The target is thioredoxin from Streptosporangiales: MATIEVTEKNFNDIADKGIVLLDFWAEWCPPCKKFGPIFEQASDKHDDVTFGKIDTDAEQGLAQGFDITSIPTLMAIRDGIVVFAQAGAIPAPALEDLIRQVRALDMDAIRAELAEEMKQQQG

We start from this antibody Fv, numbered sequentially along each chain: VH: QVQLVQSGAEVKKPGASVKVSCKAFGYWSSLHAFHWVRQAPGQGLEWVGWIIPLTGMINYAQKFQGRVTMTRDTSISTAYMELSRLRSDDTAVYYCARAPLIHQDMKIWGQGTMVTVSS VL: DIQMTQSPSSVSASVGDRVTIACRASESISNNLNWYQQRPGKAPQLLIYAASNLQSGVPSRFSGSGSGTDFTLTINSLQPEDFATYYCQQYQYLGITFGGGTKLEIK

Here is the predicted structure of the unmutated complex.
Amino acid sequence: MATIEVTEKNFNDIADKGIVLLDFWAEWCPPCKKFGPIFEQASDKHDDVTFGKIDTDAEQGLAQGFDITSIPTLMAIRDGIVVFAQAGAIPAPALEDLIRQVRALDMDAIRAELAEEMKQQQG
Amino acid sequence: QVQLVQSGAEVKKPGASVKVSCKAFGYWSSLHAFHWVRQAPGQGLEWVGWIIPLTGMINYAQKFQGRVTMTRDTSISTAYMELSRLRSDDTAVYYCARAPLIHQDMKIWGQGTMVTVSS
Amino acid sequence: DIQMTQSPSSVSASVGDRVTIACRASESISNNLNWYQQRPGKAPQLLIYAASNLQSGVPSRFSGSGSGTDFTLTINSLQPEDFATYYCQQYQYLGITFGGGTKLEIK
Repeated sequence: MATIEVTEKNFNDIADKGIVLLDFWAEWCPPCKKFGPIFEQASDKHDDVTFGKIDTDAEQGLAQGFDITSIPTLMAIRDGIVVFAQAGAIPAPALEDLIRQVRALDMDAIRAELAEEMKQQQG
Repeated sequence: QVQLVQSGAEVKKPGASVKVSCKAFGYWSSLHAFHWVRQAPGQGLEWVGWIIPLTGMINYAQKFQGRVTMTRDTSISTAYMELSRLRSDDTAVYYCARAPLIHQDMKIWGQGTMVTVSS
Repeated sequence: DIQMTQSPSSVSASVGDRVTIACRASESISNNLNWYQQRPGKAPQLLIYAASNLQSGVPSRFSGSGSGTDFTLTINSLQPEDFATYYCQQYQYLGITFGGGTKLEIK
């Protein structure tokens, strides 16, 4: 089992560094049960990526904080920055392509762009 | 809030390439994608792909894989779509549209760019 | 790829009528479906997101319903400005698919 349970208590420790994928799910959600095995199988192939599952019924604060209104939702975080999020079940080839693209990100360029956006917003 | 303004109409020969621009006035939000959607005369909407401006991440429709390149220049808040090896059935209006990532709901659309491919 | 089939391809109706437009996905997409209106010569406009949520500024005579494979857009008490083409769009996977469109014409 390479996936981990993510809660409000451990979220910040998990999300602060590296590549983290989050599966927002619930027990009543049939598409979530289709996506869960895909997510878990990917976790066995990517030791450098943290695969976290967030039970939205148990973790309503996290779901509200990320404005999760549809499940499953897949979110990717790299070095503490959310770089991708989309509702829906993602097929295995698309998940592998997403992971490849997250690994290829230029995080220095992203951080510079975010800093520039913040300066322009502050005026 | 956000407005998308696209480059002007293009007339191209078969085999050429076209590059359409889409300039955003307002924020490049970190959690949005810019989509390219085309519409041939009298036809429906056809998705070409998306790019996330913050990260440069892309996803292209299978039909266009190998012929389309989506880029952006964040310094001038502009996204680009380049389509190569043009053929007559690429004649269409090409729209850019911005969507929040969660629902990919395209809330803001550019005015469209007519690309005509003829011999 | 997920195929989206809209029906009917066109419909004629009068001002004041109720119209229902159907969209069927080739496999379950949960509620991951958006609806758009396109008036002639204009860019599309978002009407409904996530199957049933009305976009801000869209009149309440529009409603969406459905989940899984079968979805509907309903327009109650048609107005003259509602004569347009309507598209559904899925986002269940990373890629996007539009339905073929339903043209709503004045009778």

Every structure and binding effect here is predicted by computer, not measured.

## Mutant 1

So, heavy W50Y+L54V versus our starting baseline: the mutant is predicted to bind far more weakly. In the baseline, heavy W50 rests against target F84, and heavy L54 meets a target helix at I110, E113 and L114. Both replacements are smaller, and the mutant cannot be placed reliably on the target. Lost hydrophobic packing is a plausible cause, at either site or both. We keep neither mutation.

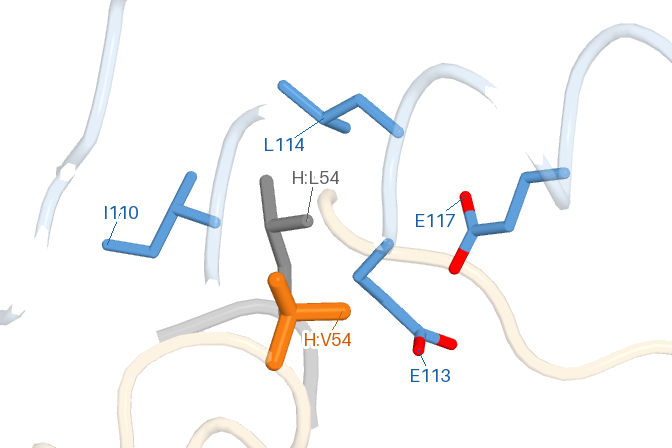
Heavy L54V, with the old side chain gray, the new one orange, and target I110, E113, L114 and E117 blue. These views use one predicted model apiece and draw its polar contacts as dashes; only those that persist from model to model count as bonds in the text.

## Mutant 2

The summary for heavy Y27F+T55D: a predicted setback. Heavy Y27 normally touches target Q121, while heavy T55 sits among target V83, L105 and I110. We get no trustworthy structure for the mutant, but aspartate would bring a charge into that greasy patch, which seems costlier than losing a tyrosine hydroxyl. The baseline stands.

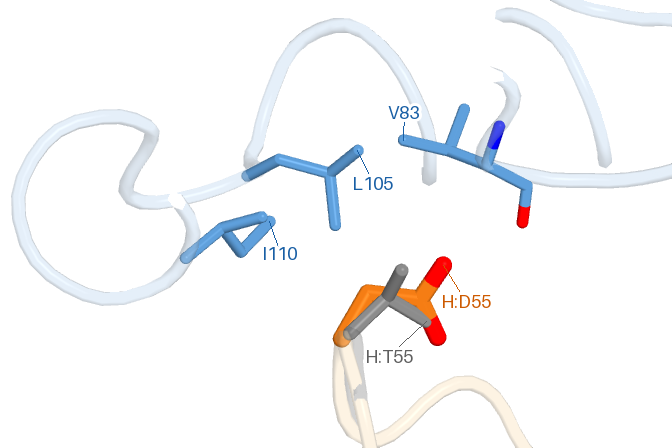
Heavy T55D beside target V83, L105 and I110.

## Mutant 3

With heavy L31W+Q104I, predicted affinity stays about level with the baseline. The tryptophan keeps leucine's contact with target V82 and also reaches target L114. The isoleucine still touches target Q86 but cannot form glutamine's hydrogen bond, and light Y91 loses its bond to that residue too. Gains and losses may cancel, and we leave both mutations behind.

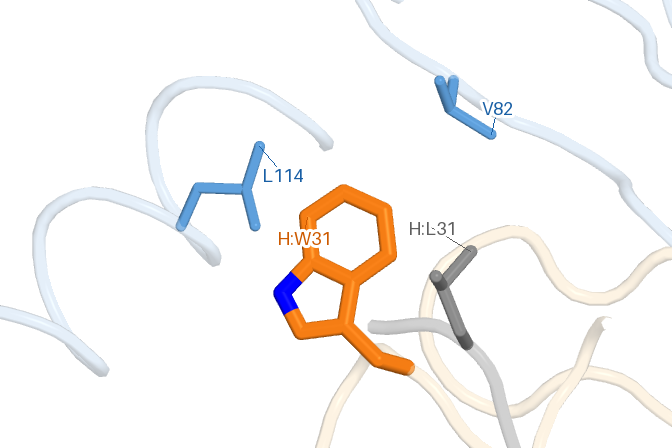
Heavy L31W with target V82 and L114.

## Mutant 4

Now heavy I52Y+L54E against the baseline: modelled binding is far weaker. Heavy I52 ordinarily lies against target F84, and heavy L54 against target I110, E113 and L114. No dependable bound arrangement emerges, so we can only infer the trouble. Tyrosine may crowd the phenylalanine, and glutamate would face two hydrophobic side chains and a like charge. We discard the pair.

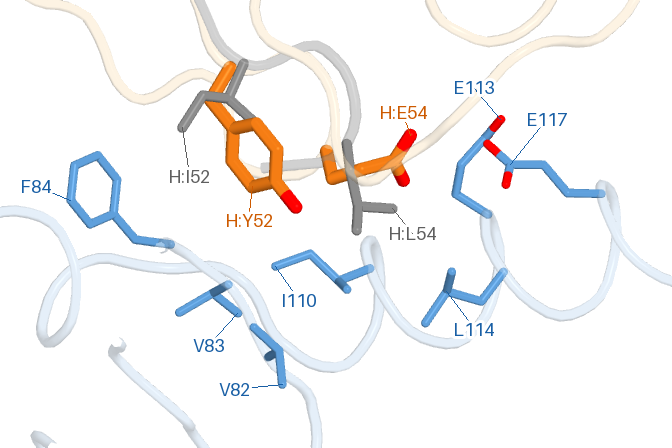
Heavy I52Y+L54E laid onto the baseline's pose, near target F84, I110, E113 and L114.

## Mutant 5

In short, heavy W28R+I102L is a neutral change in the predictions. Heavy W28 only grazes target E117, whereas arginine forms a salt bridge with target E113 and touches E116 and Q120. At heavy 102, packing shifts from target A85 to Q86, while the backbone hydrogen bond with target A87 survives. The added contacts bring no clear benefit, so the baseline stays.

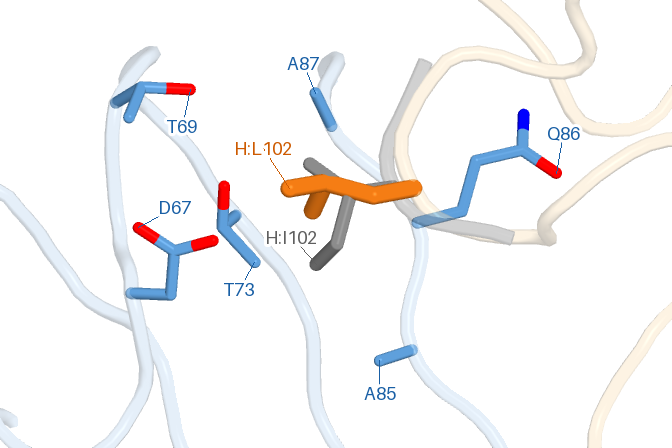
Heavy I102L near target A85, Q86 and A87.

## Mutant 6

With heavy I102G+Q104V, predicted affinity rises far above the baseline. Glycine gives up side-chain packing against target A85, but its backbone now hydrogen-bonds with that residue as well as target A87. Valine loses glutamine's bond to target Q86 and makes no lasting contact. Meanwhile, heavy W50 gains a bond to target Q86, and heavy S30 one to target E117, though heavy L101 and light L94 leave target F84.

Perhaps a smaller, more flexible CDR-H3 settles closer along the target's strand, but we cannot separate the two mutations. Both enter the new baseline.

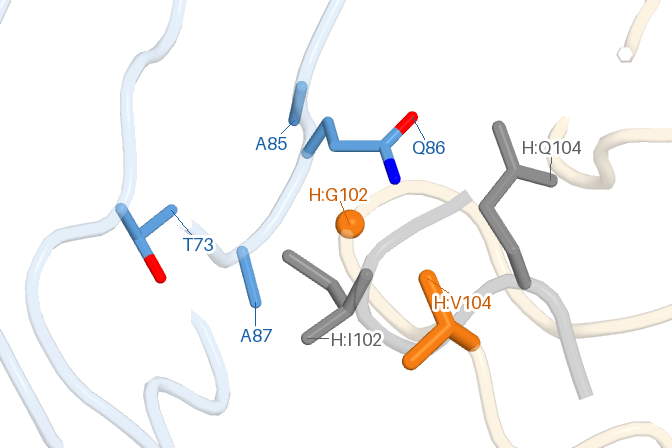
Heavy I102G+Q104V with target T73, A85, Q86 and A87.

## Mutant 7

So, heavy L31R + light N32M versus this baseline: the mutant is expected to bind more tightly. Heavy 31 has no persistent target contact before or after. Light N32 hydrogen-bonds to the backbone of target I71, and methionine trades that bond for packing across target S70, I71, A87 and G88. The broader contact could help, but the arginine arrives with it, so the credit is uncertain. We carry both forward.

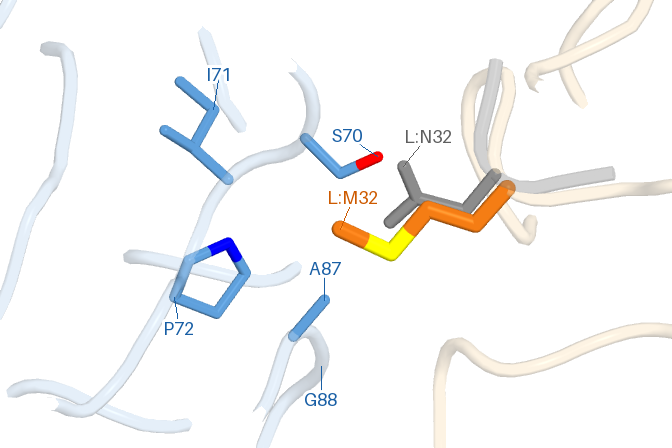
Light N32M among target S70, I71, A87 and G88.

## Mutant 8

The summary for light M32T+Q92N: little predicted change. Threonine only brushes target S70 and I71, giving up most of methionine's packing. At light 92, asparagine still touches target P31 but loses the backbone bond with target A89. Heavy Y27 gains a bond to target Q121, yet the contacts don't really explain why the losses cost so little. We keep the baseline.

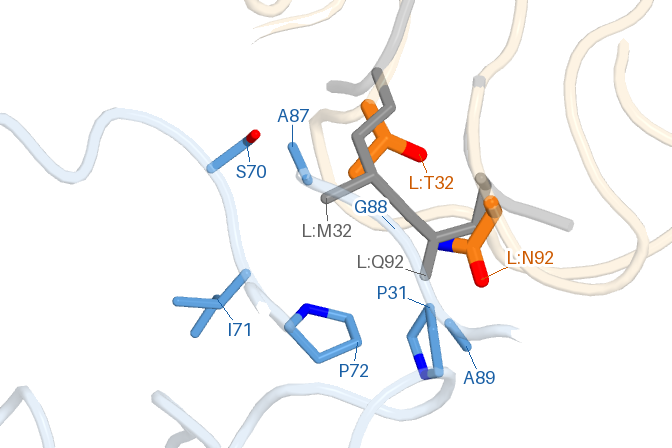
Light M32T+Q92N with target P31, S70, I71 and A89.

## Mutant 9

With heavy H103G + light Y93M, computed affinity sinks below the baseline. Heavy H103 hydrogen-bonds to target D67 and T69 and lies against both, and glycine keeps none of this. Light Y93 spans target P31, K34 and A89, whereas methionine just skims A89. Losing either the polar network or the aromatic packing could be responsible, and neither mutation is retained.

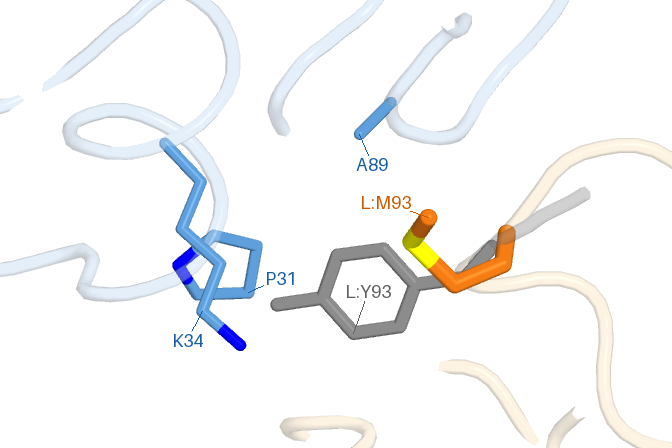
Light Y93M beside target P31, K34 and A89.

## Mutant 10

Now heavy W28Y + light M32N against the baseline: they are predicted to bind about equally. Heavy 28 goes from glancing contact with target E113 and E117 to nothing steady. Restoring light N32 swaps methionine's packing for the original bond to target I71. This cautions us against crediting methionine alone for mutant 7. The baseline is unchanged.

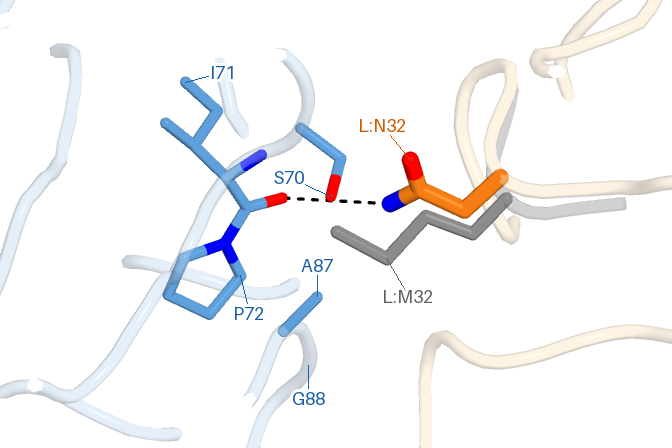
Light M32N near target S70, I71, A87 and G88.

## Mutant 11

In short, heavy L101P + light Q92L is a modelled setback. Heavy L101 lightly touches target V82 and A85, and proline loses even that. Light L92 keeps glutamine's contact with target P31 and the backbone bond with A89, and adds target P72. Nearby, though, light Y93 leaves target K34, and light L94 leaves target P91. Proline may distort CDR-H3, or leucine may displace its neighbours. We take neither.

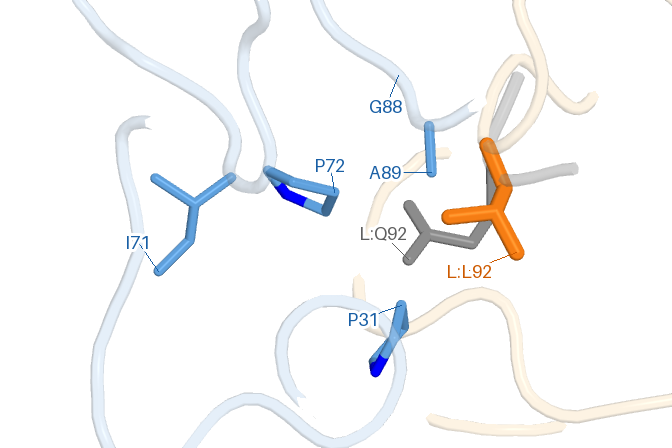
Light Q92L with target P31, P72 and A89.

## Mutant 12

With heavy Y27D+L101I, expected affinity remains roughly level with the baseline. Aspartate drops tyrosine's faint contacts with target E117 and Q121. Isoleucine settles against target F84 and A85, where leucine made little contact. These modest changes may offset each other or simply matter little, and we move on without them.

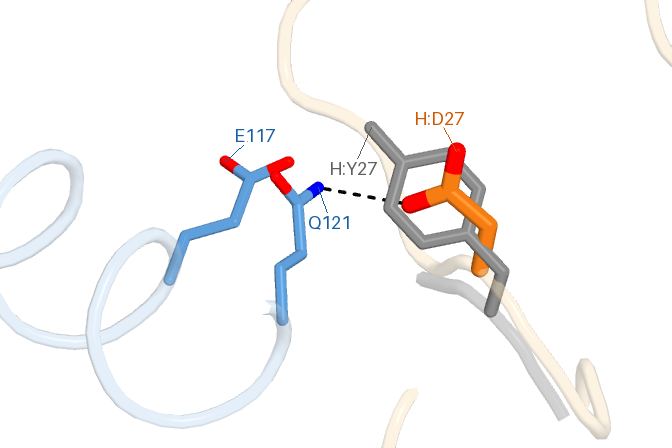
Heavy Y27D near target E117 and Q121.

## Mutant 13

So, heavy Y27R + light Y93V versus the baseline: predicted binding is much the same. Arginine finds no steady partner where tyrosine grazed target E117 and Q121. Valine loses the packing against target P31 and K34 and hardly reaches A89. The light Y93 ring therefore looks dispensable, pointing to heavy H103G as the likelier problem in mutant 9. Our baseline holds.

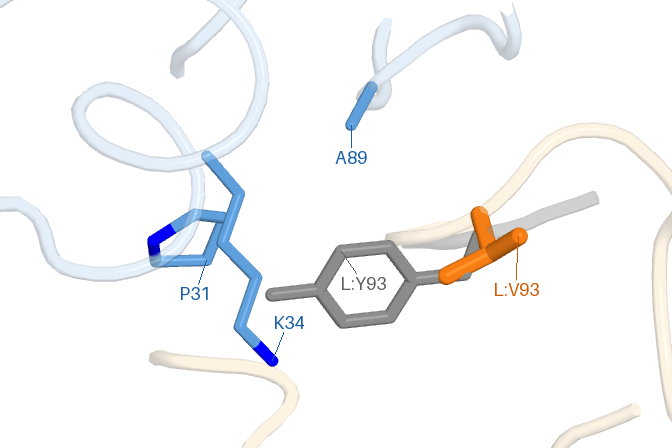
Light Y93V with target P31, K34 and A89.

## Mutant 14

The summary for light Q92A: a predicted improvement, attributable to a single mutation. Alanine preserves both the contact with target P31 and the backbone bond with target A89. Elsewhere, heavy T55 gains a hydrogen bond to the backbone of target V83, while light M32 slips off target G88. A methyl group is apparently enough here, and trimming the rest may let the interface settle better. We keep it.

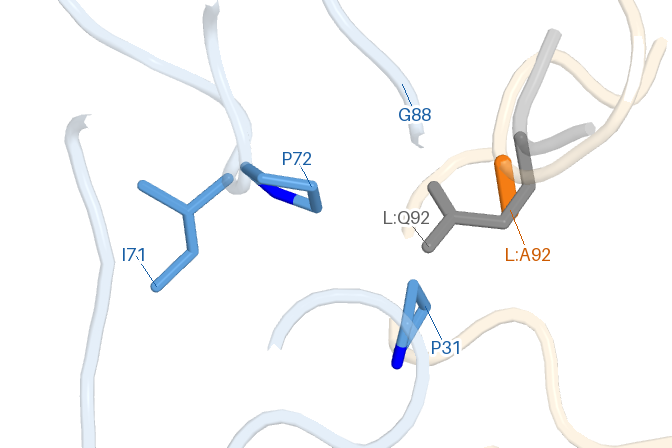
Light Q92A beside target P31, I71, P72 and G88.

## The resulting design

The best design combines heavy L31R+I102G+Q104V with light N32M+Q92A. Its interface is modelled with confidence, and it is predicted to bind far better than the start.

Here is its sequence: VH: QVQLVQSGAEVKKPGASVKVSCKAFGYWSSRHAFHWVRQAPGQGLEWVGWIIPLTGMINYAQKFQGRVTMTRDTSISTAYMELSRLRSDDTAVYYCARAPLGHVDMKIWGQGTMVTVSS VL: DIQMTQSPSSVSASVGDRVTIACRASESISNMLNWYQQRPGKAPQLLIYAASNLQSGVPSRFSGSGSGTDFTLTINSLQPEDFATYYCQQYAYLGITFGGGTKLEIK

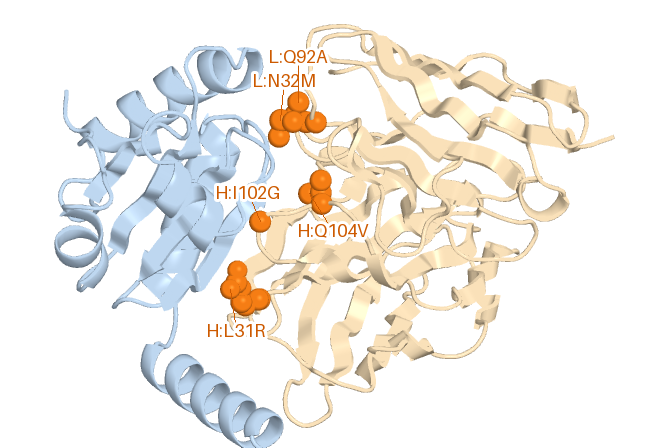
The final complex, with the target pale blue, the binder pale orange and the mutated side chains as orange spheres.

What does this target want? The predictions favor backbone pairing along target A85 to A89, with small binder side chains: glycine at heavy 102, tested together with valine at heavy 104, and alanine at light 92. They also favor keeping CDR-H2 largely hydrophobic, with heavy W50 against target Q86 and L98, heavy I52 against target F84, heavy L54 on the target helix around I110, and heavy T55 and M57 over target V83. Heavy H103 appears to supply the polar side chain that target D67 and T69 need.

Heavy 27 and 28 and light 32 look tolerant, and extra contacts alone do not ensure a predicted gain. Though the evidence comes from paired mutations, the predictions argue against acidic residues at heavy 54 or 55, shrinking heavy 50 and 54, a bulky ring at heavy 52, proline at heavy 101, and removing the side chain of heavy H103.